User: What surface does this nanobody cover on the DUF2283 domain-containing protein from Methanosarcina?

Target: MQKGDRKQMSDFKREINLWNYDAETDILFFRDNRIKYHSSILLGDLIVELDETETPMGMELLNASVNFRISKTVLRNIKKISAEVDISKEEIKVKMKIFVISRNARIEKVSTAFGINDINLQPVQTAMVY

Starting nanobody: QVQLVETGGGLVQPGGSLRLSCTASGFSLSRHLMYWVRQAPGKGLEWLSGISPSGFAISYARSVKGRFTISRDNAKNTLYLQMNSLQPDDTAVYFCVKAGHIIRIGSEDDYWGQGTQVTVSS

Here is the predicted structure of the unmutated complex.
């Protein structure tokens, strides 16, 4: 049982098992492909993919090099991807992290997205890890 | 200026096929979540199918799954809906939509084409 910890654990944990970065379009895509895709929501450059219960299961980030402030060449060499999606009654917050190795240095980049929950998505916290 | 123009509608016999086209101008449709919606006479809006920017997220309404196929041609900035095994209850005005928030019909920031009529009758 998780105690009354001030920091809530995620309600769902997804394994990213399908991902792709396309340098021509600058789109980073990742998902837990064992979960059936149902619908999407748009938060600026980020599209959050939802399953049939409207729980996050994937992401598509447009302008990924701009959003992560890193070159497209480095984006081809992603070693880890994680994301945290926090849907509350009022808002949707997404934090994405990528981990790359460049010139023997470990580089972690973070990108965030924010939106208003004006479509009454059920509150849920989802973690996604590659 | 953003513009979506649907074409390819018309009269077809039951069991027939049509391919609808939606040509975008003023933006690249491959960078947006795009979907097809229809409205039958005297009925509400029915979401049919959507395609994500990456092309990896494609979904269909149960009423058209297996009969309709969404696709796009990025070089022509055109979205397609191939409709097979058409039945009289597929008669409707079909709209191409650039999604604003979610693939739920009626979002205020969705951008709609003017629509194209499809009539299926014997």
């Amino acid at each position: 049982m998780q105690k009354g910890d001030r920091k809530q654990m995620s309600d769902f944990k997804r394994e990213i098992n399908l991902w792709n970065y396309d340098a021509e379009t600058d789109i980073l895509f990742f998902r837990d492909n064992r979960i059936k895709y149902h619908s999407s929501i748009l938060l600026g450059d980020l599209i959050v993919e939802l399953d049939e219960t409207e729980t996050p299961m994937g992401m598509e980030l447009l302008n990924a090099s701009v959003n992560f402030r890193i070159s497209k060449t480095v984006l081809r060499n992603i070693k880890k991807i994680s994301a945290e999606v926090d849907i509350s009654k009022e808002e949707i917050k997404v934090k994405m992290k990528i981990f790359v190795i460049s010139r023997n240095a470990r580089i972690e980049k973070v990108s965030t997205a924010f939106g208003i929950n004006d479509i009454n998505l059920q509150p849920v916290q989802t973690a996604m890890v590659y | 200026q953003v513009q979506l123009v649907e074409t390819g509608g018309g009269l077809v016999q039951p069991g027939g096929s049509l391919r609808l086209s939606c040509t975008a101008s003023g933006f690249s449709l491959s960078r947006h979540l795009m979907y097809w919606v229809r409205q039958a006479p005297g009925k509400g809006l029915e979401w049919l199918s959507g395609i994500s920017p990456s092309g990896f997220a494609i979904s269909y309404a149960r009423s058209v799954k297996g009969r309709f196929t969404i696709s796009r041609d990025n070089a022509k900035n055109t979205l397609y809906l191939q409709m097979n095994s058409l039945q009289p209850d597929d008669t409707a005005v079909y709209f191409c939509v650039k999604a604003g928030h979610i693939i739920r019909i009626g979002s205020e920031d969705d951008y709609w084409g003017q629509g194209t009529q499809v009539t299926v009758s014997s």

Reply: It covers a surface of strands and neighboring loops. The binder's CDR1 and CDR2 lie over the target's hydrophobic Phe29, Ile47 and Leu62, and CDR2 hydrogen-bonds to target Glu60. CDR3 reaches target Ser40, Ile41 and Ile119. Numbering is sequential along each chain, without an antibody scheme. All structures and effects on binding here are computational predictions, not measurements.

User: The first round changes serine 52 to threonine, phenylalanine 56 to tyrosine and histidine 101 to arginine. What happens?

Reply: Predicted binding is greatly improved, and this becomes the parent, the design that further substitutions build on. In CDR2, Thr52 keeps the hydrogen bond to target Glu60, and Tyr56 still rests on target Asn20 and Phe29. In CDR3, His101 only grazes the target, whereas Arg101 makes a backbone-to-backbone hydrogen bond with target Leu42, bonds to the Ile116 backbone and forms a salt bridge with Asp118. Binder Arg104 also trades its salt bridge to target Glu54 for hydrogen bonds to His38. The contacts point toward position 101, but no substitution is isolated.

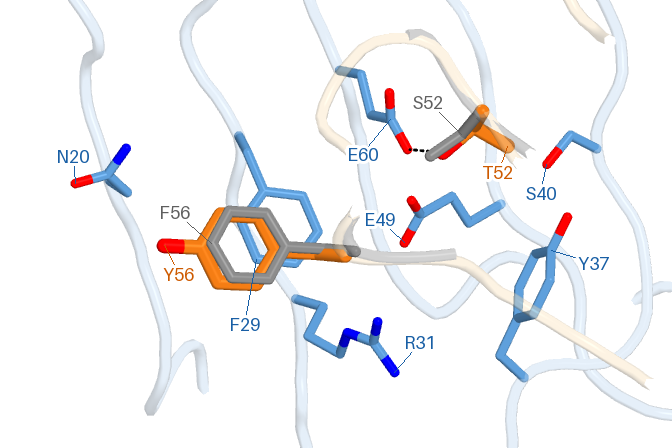
Phenylalanine 56 to tyrosine and serine 52 to threonine near target Asn20, Phe29 and Glu60, with old side chains gray, new ones orange and target residues blue. These views use one predicted model apiece and draw its polar contacts as dashes; only those that persist from model to model count as bonds in the text.

User: What about proline 53 to histidine with tyrosine 56 to serine?

Reply: This is expected to be a much weaker binder, so the parent stays. In its CDR2, Pro53 sits against target Ile47 and Leu62, and Tyr56 covers target Phe29. The variant cannot be placed reliably, so its contacts are unknown. Crowding at 53 and losing the ring at 56 are both plausible causes.

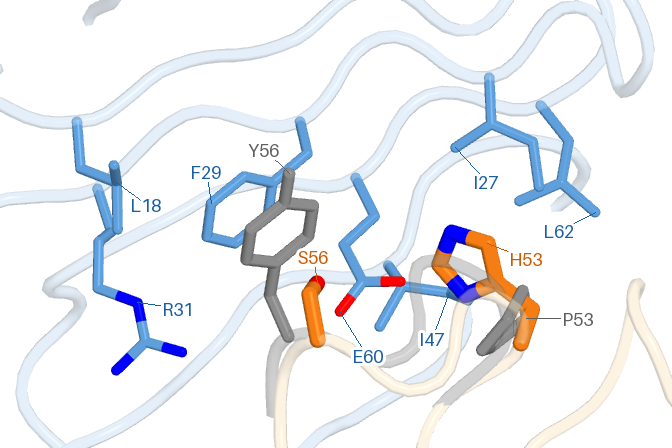
Proline 53 to histidine and tyrosine 56 to serine, laid onto the parent's pose near target Phe29, Ile47 and Leu62.

User: And proline 53 to tyrosine alone?

Reply: That is a large predicted loss, and it is dropped. Again there is no trustworthy pose, but here a single substitution is responsible. The likely reading is that compact proline fits against target Ile47 and Leu62 and helps shape CDR2 in a way a bulky aromatic cannot.

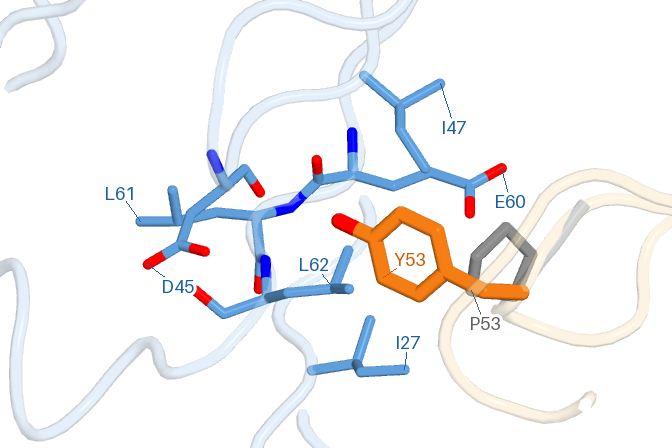
Proline 53 to tyrosine, laid onto the parent's pose near target Ile27, Ile47 and Leu62.

User: How does alanine 57 to glycine fare?

Reply: It is computed to be favorable and joins the parent. Ala57 in CDR2 leans on target Tyr37, while glycine only brushes that residue and target Arg31, Glu49 and Glu60. Next door, binder Tyr56 gains packing against target Leu18. Removing the methyl group may give the loop room or flexibility to settle better.

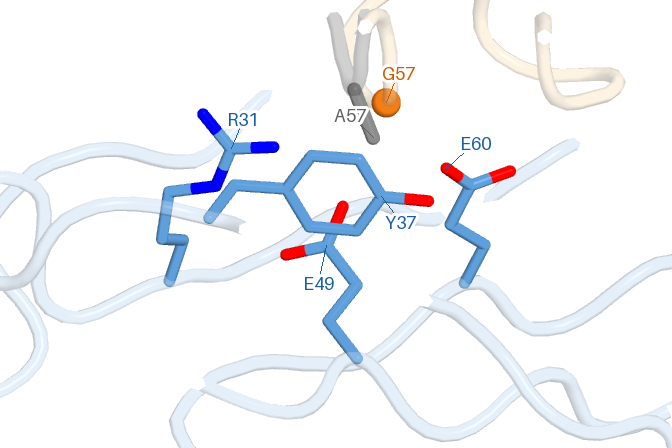
Alanine 57 to glycine among target Arg31, Tyr37, Glu49 and Glu60.

User: What follows from isoleucine 58 to glutamine plus arginine 101 to serine?

Reply: Predicted binding is sharply reduced, and the parent stands. CDR2 position 58 hardly meets target Tyr37 with either side chain. Binder Ser101 loses arginine's backbone bond to target Leu42 and its salt bridge to Asp118. Elsewhere, hydrogen bonds to the backbones of target Thr25 and His38 disappear. A small residue at 101 may anchor CDR3 poorly, though Gln58 could contribute too.

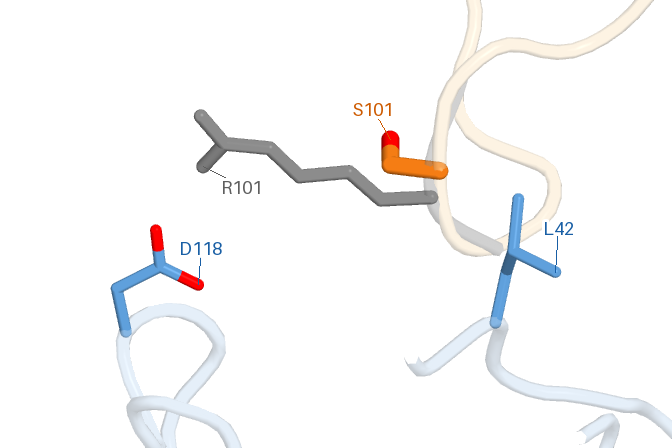
Arginine 101 to serine beside target Leu42 and Asp118.

User: Suppose the round changes leucine 33 to lysine, tyrosine 56 to glutamate and serine 59 to tyrosine?

Reply: The set is computed to be strongly unfavorable and is not kept. In CDR1, Leu33 touches target Ser40 and Ile47; lysine leaves Ile47 and hydrogen-bonds to Tyr37 and Ser40. Binder Glu56 retains only target Phe29 from tyrosine's contacts. Binder Tyr59 swaps serine's bond to the target His38 backbone for one to target Arg31. Putting charges where hydrophobic packing was probably costs more than the new hydrogen bonds return.

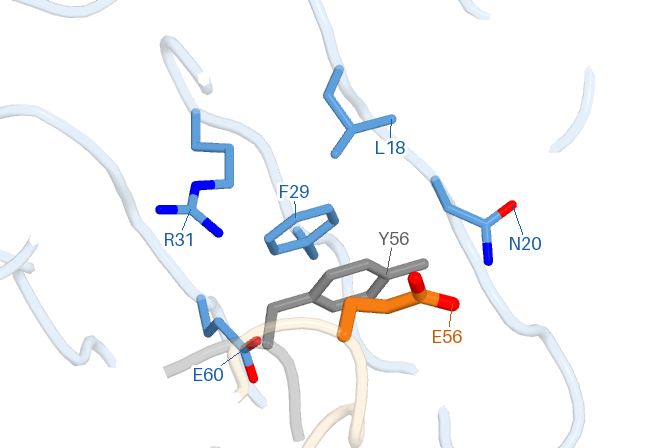
Tyrosine 56 to glutamate near target Leu18, Asn20 and Phe29.

User: What of tyrosine 56 to arginine, arginine 101 to threonine and isoleucine 103 to tyrosine?

Reply: Together they give a large predicted loss, leaving the parent in place. They alter the CDR2 ring over target Leu18 and Phe29, along with the CDR3 residues that pair with the backbone of target Leu42 and Ser40. Without a dependable pose, the contacts cannot show which change matters.

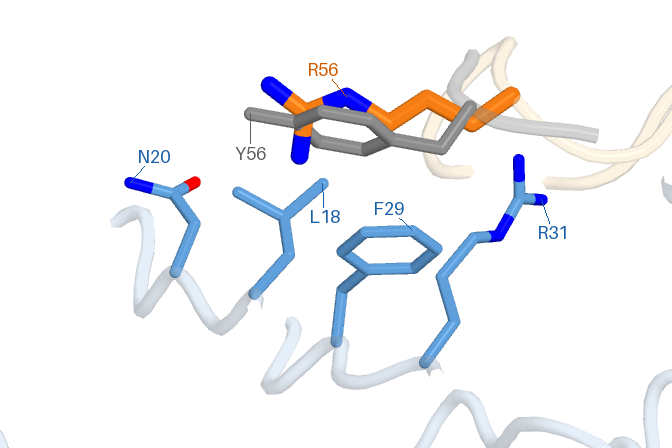
Tyrosine 56 to arginine with target Leu18, Asn20, Phe29 and Arg31.

User: What does glutamate 108 to proline do?

Reply: Predicted binding is essentially unchanged, so the parent keeps Glu108. That CDR3 glutamate lies near the like-charged target Asp118. Proline removes the charge and touches target Ile119, and binder Leu33 and Ser59 gain packing, but binder Ile103 loses its packing on target Ser39 and Ser40. These effects may cancel.

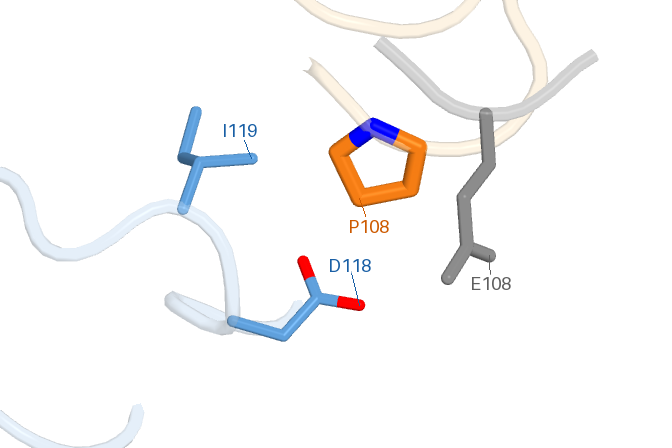
Glutamate 108 to proline beside target Asp118 and Ile119.

User: And serine 28 to threonine with isoleucine 103 to aspartate?

Reply: This is expected to be a stronger binder, and both substitutions enter the parent. Position 28 in CDR1 has no lasting target contact either way. In CDR3, Asp103 preserves isoleucine's packing on target Ser39 and Ser40 and its backbone pairing, while adding a hydrogen bond to the Ser40 backbone. Binder Leu33 and Thr52 also gain packing. A hydrogen-bond acceptor seems to suit this polar stretch of strand, although the aspartate is not tested alone.

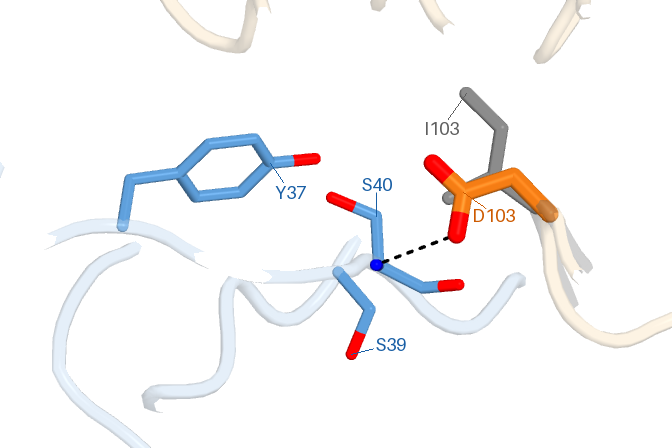
Isoleucine 103 to aspartate near target Tyr37, Ser39 and Ser40.

User: How about proline 53 to lysine and serine 59 to tryptophan?

Reply: Predicted binding is greatly reduced, and neither is kept. In the parent, Pro53 meets target Ile47 and Leu62, and Ser59 lies on target Tyr37 and bonds to the His38 backbone. The variant's placement is uncertain. A long, charged lysine plausibly suits that hydrophobic spot poorly, in line with the other proline replacements, but tryptophan may also interfere.

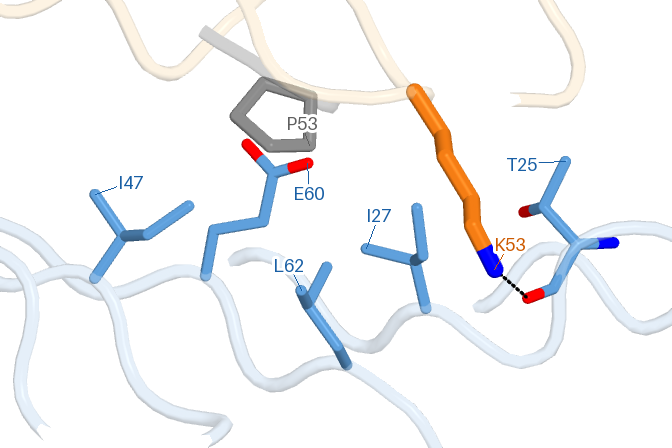
Proline 53 to lysine near target Ile27, Ile47 and Leu62.

User: What comes of isoleucine 58 to phenylalanine, arginine 101 to isoleucine and arginine 104 to tyrosine?

Reply: The combination is computed to be highly unfavorable, so the parent remains. The nanobody adopts a different pose. Its residue 101 moves from target Leu42 and Asp118 to Leu18, its residue 104 from target His38 and Ser39 to Tyr130, and its residue 58 skims target Leu62 instead of Tyr37. This suggests that CDR3's polar contacts help set the orientation.

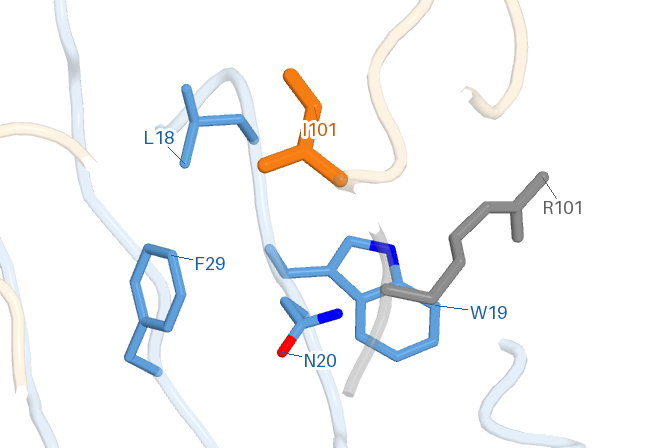
Arginine 101 to isoleucine, with the old binder laid onto the new pose near target Leu18, Trp19 and Phe29.

User: What about the binder's arginine 31 to histidine, with serine 54 to histidine?

Reply: That is a predicted loss, and the pair is set aside. In CDR1, Arg31 hydrogen-bonds to target Asn63 and the Thr25 backbone and lies along Leu62; the shorter histidine scarcely reaches this area. In CDR2, His54 gains contacts with target Asn20 and Ile27 but lacks serine's side-chain bond to Glu60, and binder Tyr56 loses target Asn20. The new contacts apparently fail to replace the old ones.

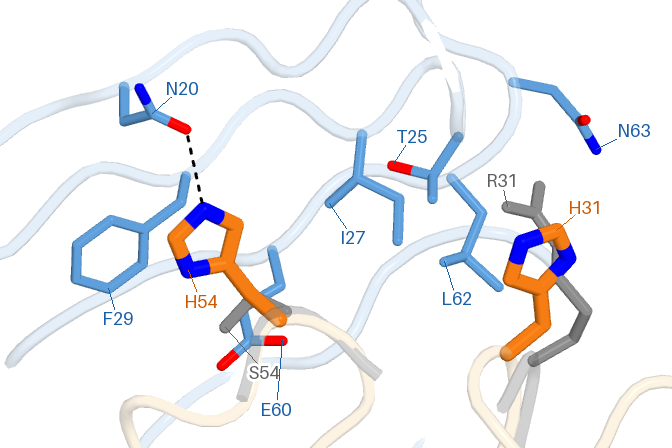
Serine 54 to histidine and arginine 31 to histidine near target Asn20, Thr25, Glu60 and Asn63.

User: And arginine 31 to lysine with glycine 57 to tryptophan?

Reply: This is expected to be a far weaker binder, and the parent holds. Binder Lys31 keeps the bond to target Asn63 but loses Thr25 and Leu62. Where glycine makes little contact, Trp57 presses against target Arg31, Tyr37, Glu49, Met57 and Glu60. Despite some other gains, its CDR2 neighbors lose packing on target Leu18, Phe29 and Glu60. The bulk may displace the loop, though its effect cannot be separated from the lysine's.

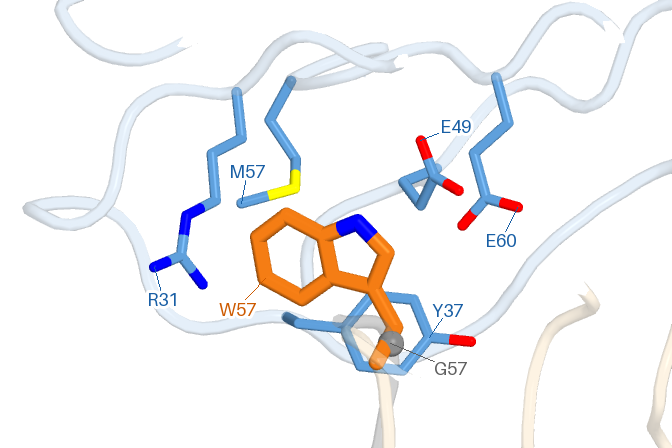
Glycine 57 to tryptophan among target Arg31, Tyr37, Glu49, Met57 and Glu60.

User: What happens with tyrosine 56 to aspartate, glycine 57 to phenylalanine and aspartate 103 to tyrosine?

Reply: The predicted loss is large, and none carries forward. No reliable pose emerges, so any explanation rests on the parent. The substitutions remove the ring covering target Leu18 and Phe29, add bulk at binder position 57 and replace the acceptor beside target Ser40. Any of these could matter.

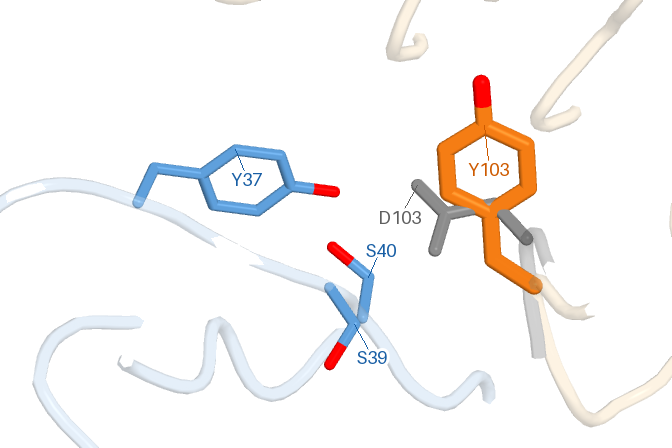
Aspartate 103 to tyrosine near target Tyr37, Ser39 and Ser40.

User: And arginine 101 to tyrosine by itself?

Reply: Predicted binding is about the same, and the parent retains arginine. Binder Tyr101 loses the salt bridge to target Asp118 but keeps the backbone pairing with Leu42, bonds to the Ile116 backbone and rests on Ile119. The positive charge therefore looks dispensable when another large side chain supplies contacts and the backbone stays paired.

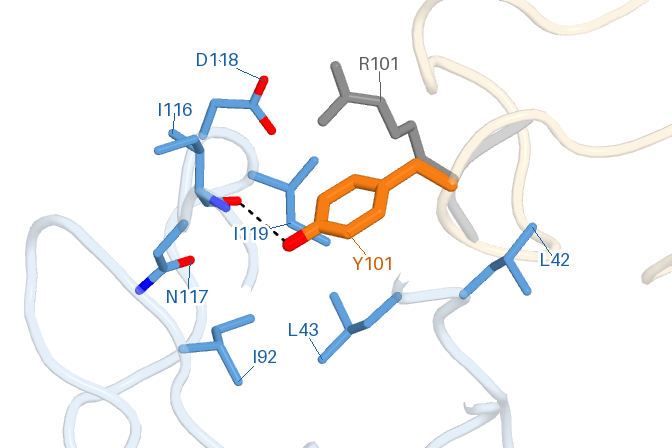
Arginine 101 to tyrosine near target Leu42, Ile116, Asp118 and Ile119.

User: Which design is best overall?

Reply: It is the parent carrying Thr28, Thr52, Tyr56, Gly57, Arg101 and Asp103. It is expected to be a much stronger binder than the starting nanobody, and its interface is modelled with confidence.

Final nanobody: QVQLVETGGGLVQPGGSLRLSCTASGFTLSRHLMYWVRQAPGKGLEWLSGITPSGYGISYARSVKGRFTISRDNAKNTLYLQMNSLQPDDTAVYFCVKAGRIDRIGSEDDYWGQGTQVTVSS

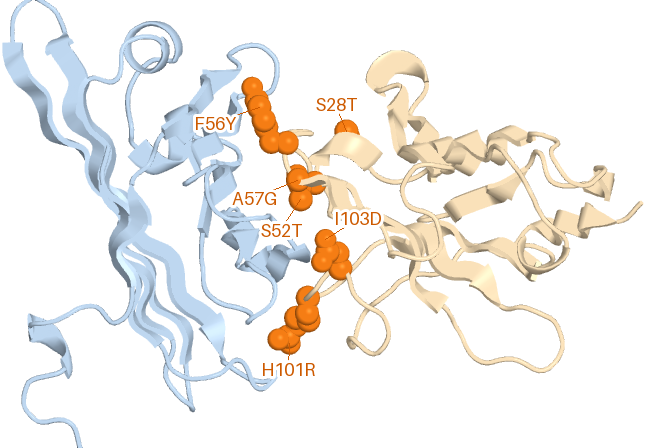
The whole final complex, with the target pale blue, the binder pale orange and side chains that differ from the start as orange spheres.

User: What does this target want from a binder?

Reply: The predictions favor a compact CDR2: Pro53 against target Ile47 and Leu62, small hydroxyl side chains at 52 and 54 for target Glu60, an aromatic at 56 over target Leu18 and Phe29, and glycine at 57. In CDR1, they favor arginine at 31 reaching target Thr25 and Asn63, and hydrophobic leucine at 33.

In CDR3, they favor backbone pairing with target Ser40 and Leu42, with arginine or tyrosine at binder position 101, aspartate at 103, and Arg104 bonding to the target His38 backbone.

They most clearly disfavor a bulky replacement for binder Pro53. On the less direct evidence of combined substitutions, they also argue against bulk at 54, 57 or 59, a charge at 33, a smaller side chain at 101, and losing the aromatic ring at 56.